# Replacements in a minibinder against a bacterial heme-degrading domain-containing protein

The target is a bacterial heme-degrading domain-containing protein, or possibly one domain of it: MMLEESIRILAMQEEILQFSHFTNEDAWELGSLMVSEAARNRLPVAISIRLNNGYTVFQYGFKGTNYNNEQWMTRKQNTVRVMEMSSLRLYMMMKKNDETLEDRGLNNGEYTASGGGFPIRVAGVGVIGSVIVSGLDHMADHEFAAACLSQYLRIDEIPRLPVHF

The starting minibinder: GVTVEQVDPNGELVKVNDVSIFILVMISDDTGKIYYTVFVARRGKYVRVEVDFEELIQLIKDVIEKYN

The two are predicted to dock like this:
């Protein structure tokens, strides 16, 4: 495995998994799909969909989640909002370059380079929000979000990291 | 049908009907030579290979012949 390969896989996922439009109805439908998938797989996750202005348009916490998950989700959300990339891609880039959040001027209490935050990108517009998962290993959090986005957007194939969830 | 899309500065997606070929252009740390990491995906299953340029072209031709 090479960090550069993982970074490139993640960049491709983010380019492929774009919306043509994103409404509150999309947030409900995508969020509901994510809850159904997590329930089917018995995943003890918290799921949130948030706009960049801080408005939460969907949230659900499975049994076993608590306010610690909320704090992680906020940090992942903040990272996606500032970096306009998945929080896992930032993680891989920082690992490759031996960087810290402080090197980028970001506070560890408010941000995280940990997987599970995925940008909501609207084609021709840019990143307007994030899909956020907390509760699994951070790579699994990310791959769960990516898989659900792929399913919602009816995109048959995306490149994937080797993760079980 | 066959389509080609650049989905990253060094990444291409070639689609042949329900087959997706994700191509990552890589540079070997050891030799400095260009090689390709390729994922061939169909119906939720996929194979990862590393190939040189000639092998890449042959792989694409084989997929087109079989699935187009």
């Amino acid at each position: 495995m090479m960090l550069e390969e993982s970074i490139r896989i993640l960049a491709m996922q983010e380019e492929i998994l774009q919306f043509s439009h994103f409404t509150n109805e999309d947030a409900w439908e995508l969020g509901s799909l994510m809850v159904s998938e997590a329930a089917r797989n018995r995943l003890p996750v918290a799921i949130s969909i948030r706009l960049n202005n801080g408005y939460t348009v969907f949230q659900y916490g499975f049994k076993g989640t608590n306010y610690n998950n909320e704090q992680w989700m906020t940090r992942k959300q903040n990272t996606v909002r500032v970096m306009e990339m998945s929080s896992l891609r930032l993680y891989m880039m920082m690992k490759k370059n031996d960087e810290t959040l402080e090197d980028r001027g970001l506070n560890n209490g408010e941000y995280t380079a940990s997987g599970g935050g995925f940008p909501i990108r609207v084609a021709g517009v840019g990143v307007i929000g994030s899909v956020i998962v907390s509760g699994l290993d951070h790579m699994a959090d990310h791959e769960f979000a990516a898989a659900c986005l792929s399913q919602y957007l009816r995109i048959d194939e995306i490149p994937r990291l080797p993760v079980h969830f | 049908g066959v389509t080609v899309e650049q989905v990253d500065p060094n990444g291409e997606l070639v689609k042949v009907n329900d087959v997706s070929i994700f191509i990552l252009v890589m540079i070997s740390d050891d030799t400095g030579k260009i090689y390709y990491t390729v994922f061939v995906a169909r119906r939720g299953k996929y194979v990862r290979v590393e190939v040189d340029f000639e092998e890449l072209i042959q792989l694409i031709k084989d997929v087109i012949e079989k699935y187009n």

Every structure and every verdict on binding here comes from computed prediction, not from measurement.

## The binder's central strand

Q: Binder L24, on strand 3, rests against target R8 and M12. Would L24N be a step backward?

A: Yes, predicted binding worsens, and the starting design remains the current lead. The variant cannot be placed reliably on the target. A polar amide is probably a poor substitute for leucine beside methionine and the hydrocarbon stem of arginine.

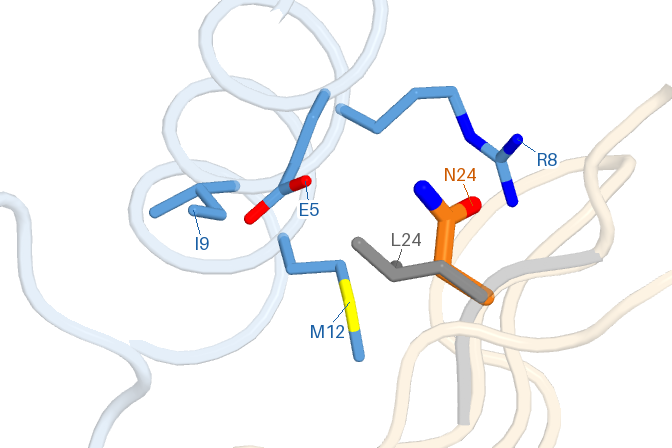
L24N laid onto the earlier pose, with the old side chain gray, the new one orange, and target E5, R8, I9 and M12 blue. The close-ups each come from a single predicted structure, whose polar contacts are dashed; the discussion ignores those that don't recur across predictions.

Q: What does L24T, at the same spot against target R8 and M12, do to binding?

A: It impairs predicted binding, again leaving the pose uncertain. Threonine and asparagine are both smaller and more polar than leucine, which suggests that this position needs hydrophobic bulk.

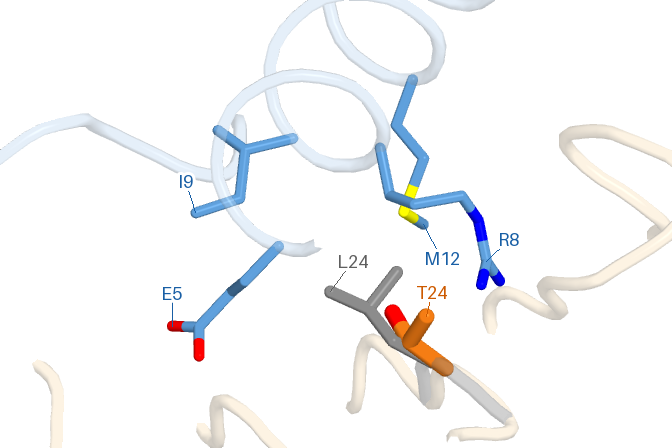
L24T laid onto the earlier pose, near target E5, R8, I9 and M12.

Q: Binder F22 nestles among target M12, I16, E157, I158 and P159. Could you tell me whether F22Y improves affinity?

A: No, predicted affinity drops. There is no dependable pose to inspect, but the added hydroxyl may be costly to bury in this largely nonpolar site between helix and loop.

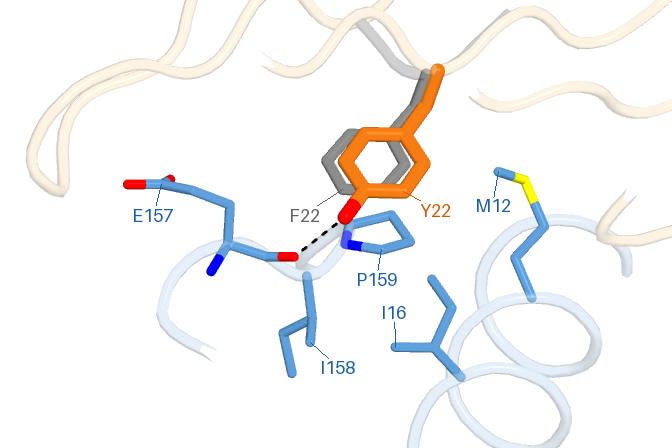
F22Y with target M12, I16, E157, I158 and P159.

Q: Binder M26 lies against target E5. What does M26Y do to affinity?

A: It lowers predicted affinity, and the binder's placement becomes doubtful. The starting interface may be too fragile to absorb the exchange of a flexible chain for a rigid ring.

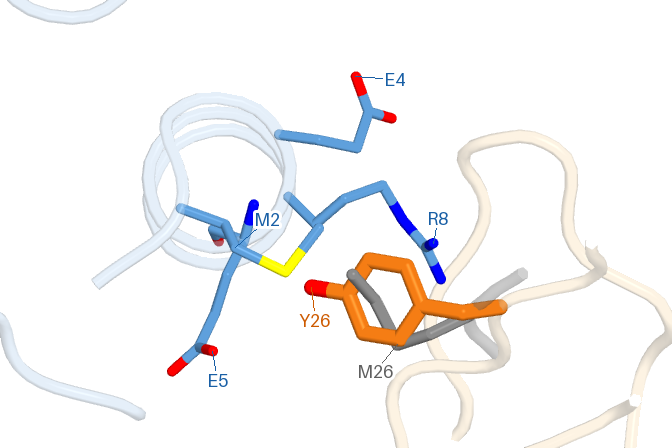
M26Y overlaid on the earlier pose, with target M2, E4, E5 and R8.

## Strands 4 and 5

Q: Binder R42, on strand 4, only grazes target E157. Would R42H be a step backward?

A: Yes, modelled binding worsens, with no trustworthy pose. So faint a contact explains little, though losing a positive charge near the glutamate may matter.

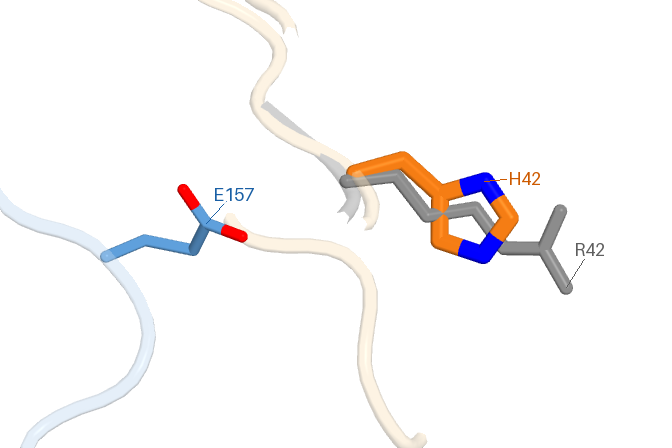
R42H overlaid on the earlier pose, beside target E157.

Q: Binder Y46, on strand 5, leans on target R160. Can you explain what Y46V does to binding?

A: It impairs predicted binding. The new contacts are unknown, but valine is probably too short to reach the target's loop.

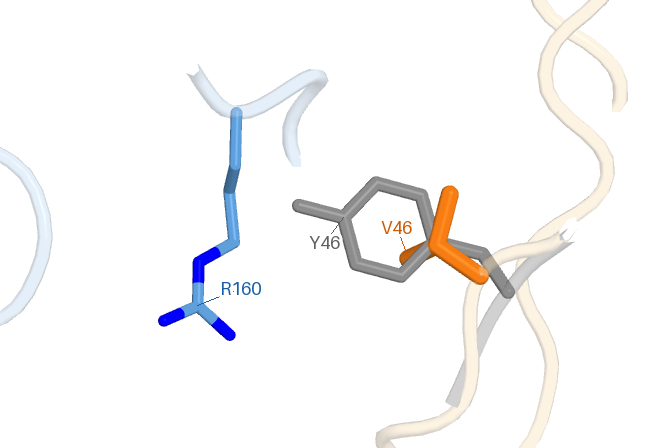
Y46V laid onto the earlier pose, beside target R160.

Q: Binder R48, also on strand 5, forms a salt bridge with target E5. Could you tell me whether R48Y improves affinity?

A: No, computed affinity drops, and no clear arrangement emerges. The likely cause is that neutral tyrosine cannot replace the charge pair.

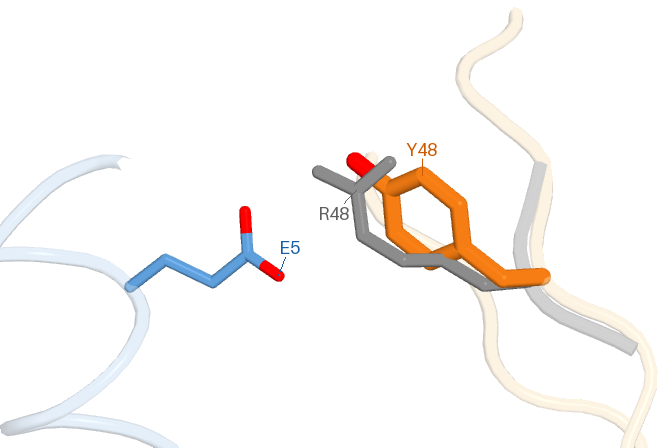
R48Y laid onto the earlier pose, beside target E5.

Q: Binder Y35, on strand 4, makes no lasting contact with the target. What does Y35M do to affinity?

A: It lowers predicted affinity and leaves the pose unresolved. The contacts do not explain this; the ring may support the binder's own fold.

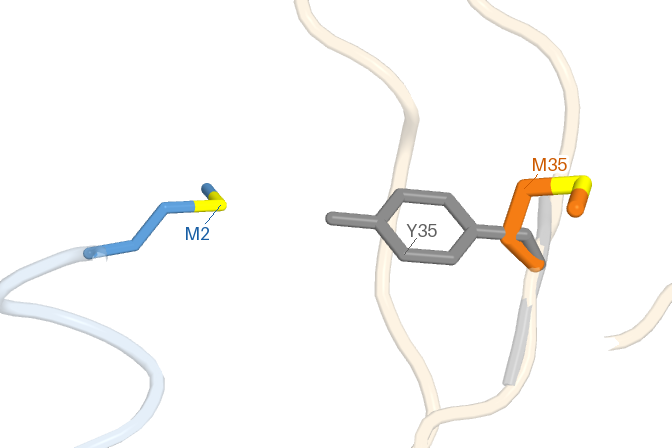
Y35M overlaid on the earlier pose, with target M2.

Q: Binder F39, on strand 4, sits against target I9. Would F39Q be a step backward?

A: No, it is a large step forward in predicted binding, and this variant becomes the current lead. Q39 touches target P159 and hydrogen-bonds to the backbone of target R160. Elsewhere, binder T37 gains a hydrogen bond to target E5, while binder F22 loses touch with target I16. Glutamine probably helps by giving the loop's backbone a polar partner, which phenylalanine cannot do.

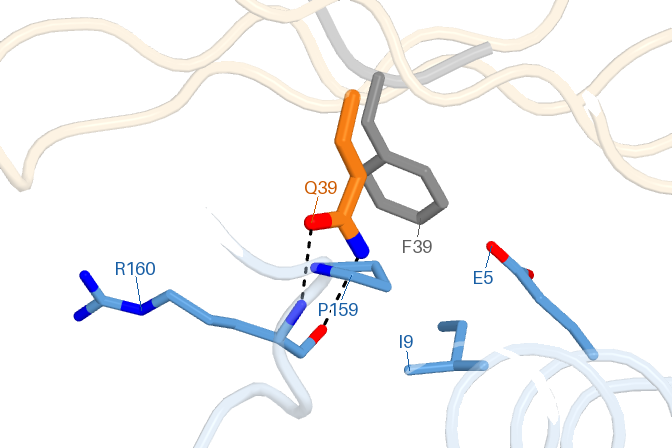
F39Q with target E5, I9, P159 and R160.

## Across the sheet and its rim

Q: Binder V25, on strand 3, hydrogen-bonds to target R8 through its backbone. With F39Q in place, can you explain what V25L does to binding?

A: It leaves predicted binding about the same and is not kept. L25 makes the same bond, and binder F22 regains target I16. A bond from the main chain plausibly depends little on which of these two side chains is attached.

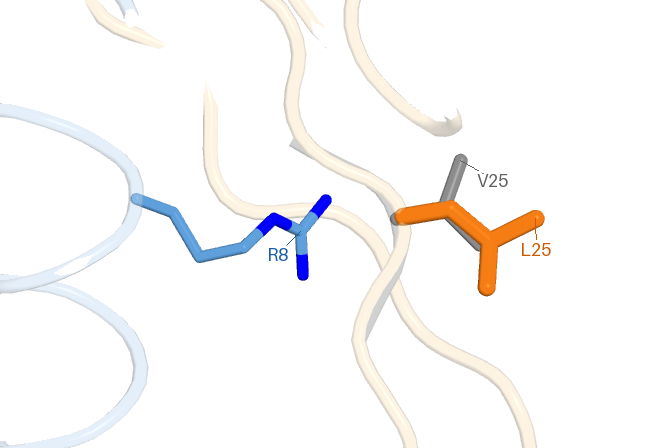
V25L beside target R8.

Q: Binder F22 now contacts target M12, E157, I158 and P159. Could you tell me whether F22L improves affinity?

A: No, predicted affinity drops sharply, and the binder has no reliable placement. Leucine is hydrophobic but presumably cannot fill the space as the flat ring does. Together with F22Y, this suggests a site sensitive to both shape and polarity.

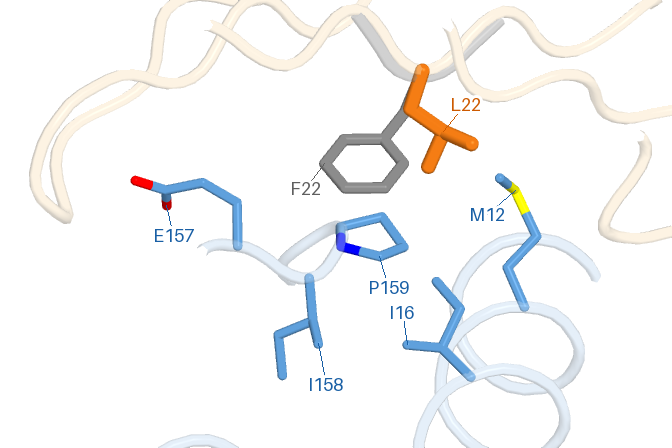
F22L laid onto the earlier pose, among target M12, I16, E157, I158 and P159.

Q: Binder Y46 still rests on target R160. What does Y46R do to affinity?

A: It leaves predicted affinity essentially unchanged, so tyrosine stays. R46 keeps the contact with target R160, forms a salt bridge with target E157 and hydrogen-bonds to the backbone of target I158. Arginine has the reach that valine lacks, but repulsion from target R160 may cancel its gains.

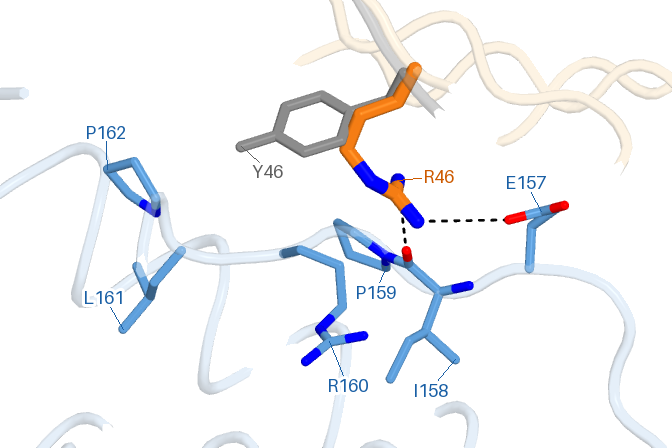
Y46R along the target loop from E157 to P162.

Q: In the current lead, binder M26 touches target E4 and E5. Would M26Y be a step backward here?

A: No, the prediction is more like standing still, and methionine stays. Y26 keeps both contacts and adds target M1, while binder E50 is no longer near the like-charged target E5. The same replacement hurts the starting design, so the interface with Q39 may be more forgiving.

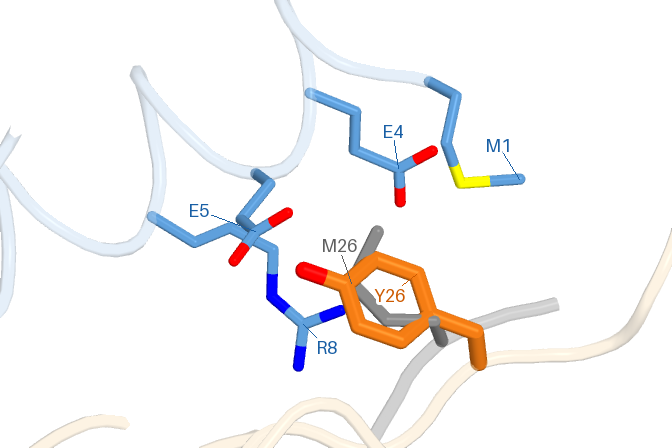
M26Y with target M1, E4, E5 and R8.

Q: Binder D29, in the loop after strand 3, has no consistent target partner. What does D29F do to binding?

A: It impairs modelled binding and is set aside. F29 finds no regular partner either, although binder F22 regains target I16. The contacts do not account for the loss; an exposed loop may simply suit aspartate better than a greasy ring.

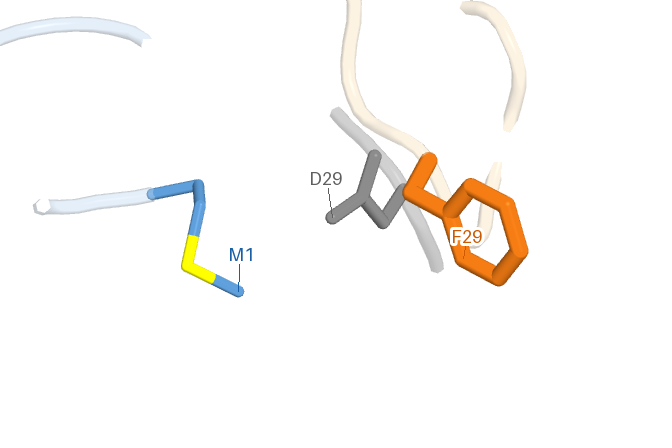
D29F with target M1.

## Strands 1 and 2

Q: Binder E12, on strand 2, just brushes target M12. Could you tell me whether E12W improves affinity?

A: Yes, predicted affinity improves greatly, and E12W joins F39Q in the current lead. W12 has no persistent target contact. Binder F22 regains target I16, but that also happens with V25L and D29F without benefit, so the contacts leave the gain unexplained. Tryptophan might act indirectly by steadying the binder's sheet.

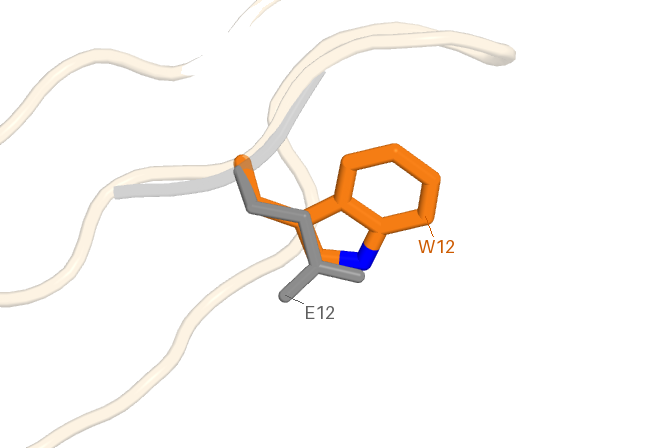
E12W, with no target residue close enough to be drawn.

Q: Binder D8, on strand 1, lies against target R8 and M12 and forms a salt bridge with that arginine. What does D8I do to affinity?

A: It raises predicted affinity, making D8I/E12W/F39Q the current lead. I8 fits against target R8, A11 and M12. Binder V7 gains contact with target E15, and the backbones of binder P9 and N10 hydrogen-bond to target R8, while binder M26 loses target E4. Broader nonpolar contact along the helix, with backbone partners for the arginine, seems to outweigh the lost salt bridge.

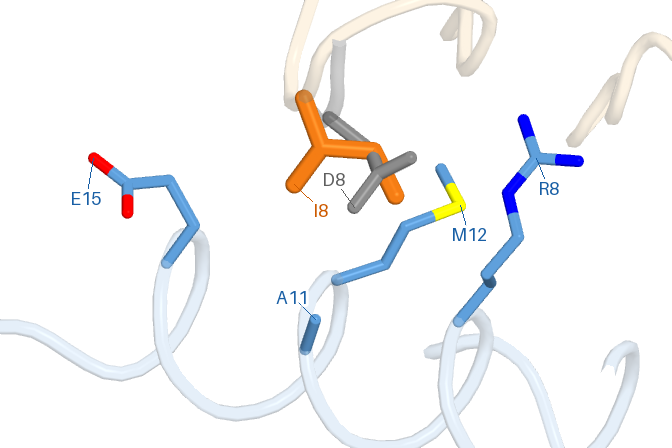
D8I with target R8, A11, M12 and E15.

## Strand ends and loops

Q: Binder I27, on strand 3, makes no regular contact with the target. Would I27V be a step backward?

A: No, predicted binding stands about still, and the current lead is retained. V27 also lacks a steady target partner, which may be why trimming it matters little. Binder Y46 gains hydrogen bonds to target E157 and the backbone of target I158, and lies against the latter, without evident benefit.

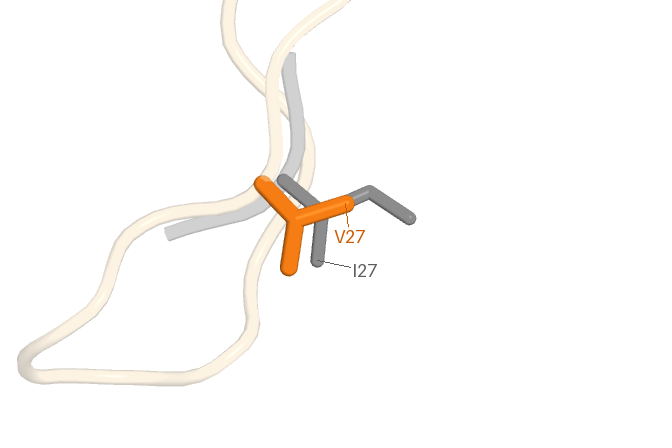
I27V, with no target residue near enough to show.

Q: Binder R43, in a loop, hydrogen-bonds to target E157 through its backbone. Can you explain what R43E does to binding?

A: It leaves computed binding about the same and is not carried forward. E43 keeps the backbone bond, which likely explains why reversing the charge is tolerated. Binder L24 gains target I9, while binder P9 and N10 lose their bonds to target R8.

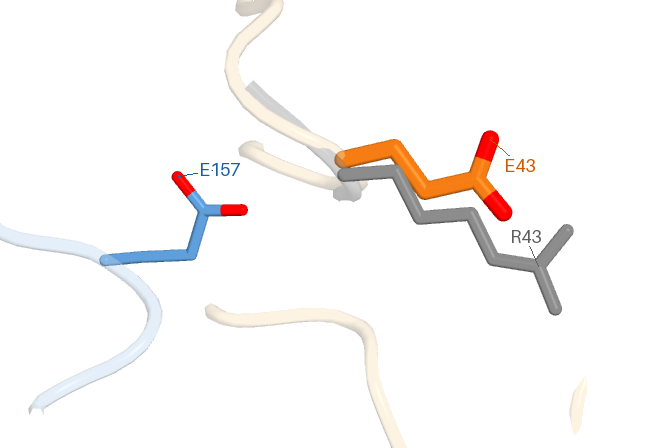
R43E beside target E157.

Q: Binder P9, in the loop after strand 1, makes a backbone hydrogen bond to target R8. Could you tell me whether P9E improves affinity?

A: No, predicted affinity is steady, and proline stays. E9 only skims target R8, suggesting that the lost bond contributes little or that the opposite charge nearby makes up for it.

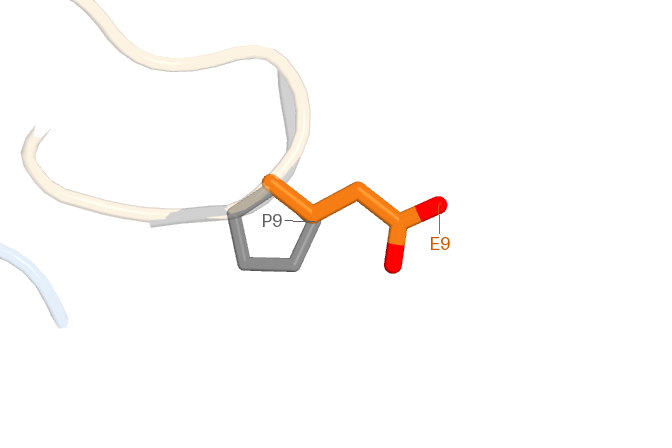
P9E, with no target residue within drawing distance.

## The whole interface

The best-ranked design is D8I/E12W/F39Q, predicted to bind far better than the start: GVTVEQVIPNGWLVKVNDVSIFILVMISDDTGKIYYTVQVARRGKYVRVEVDFEELIQLIKDVIEKYN

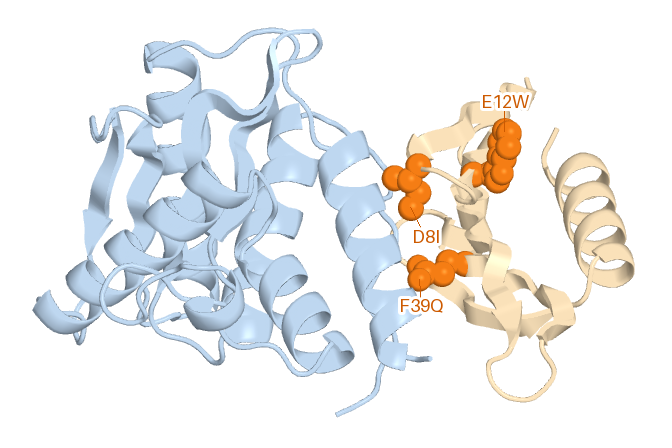
The final complex, with the target pale blue, the binder pale orange and the side chains of D8I/E12W/F39Q as orange spheres.

The predictions favor a sheet that spans the target's helix from E5 to I16 and its loop from E157 to R160. Along the helix, they favor hydrophobic side chains at binder positions 8 and 24, which join binder V7 around target M12. Between helix and loop, binder position 22 does best with phenylalanine.

The target's loop appears to want a hydrogen-bonding partner at binder position 39, supplied by glutamine, and a long side chain such as tyrosine or arginine at 46. Target E5 is served by the positive charge of binder R48 and a hydrogen bond from binder T37. Tryptophan at binder position 12 is strongly favored, though its role is unclear. Binder positions 9, 25 and 43 bond through their backbones and tolerate the replacements tried.

In the binder, the predictions argue against small polar residues at 24, tyrosine or leucine at 22, a short side chain at 46 and loss of the salt bridge at 48. They also favor keeping D29, Y35 and R42, where the replacements tried do harm even though the original residues have little direct contact with the target at those steps.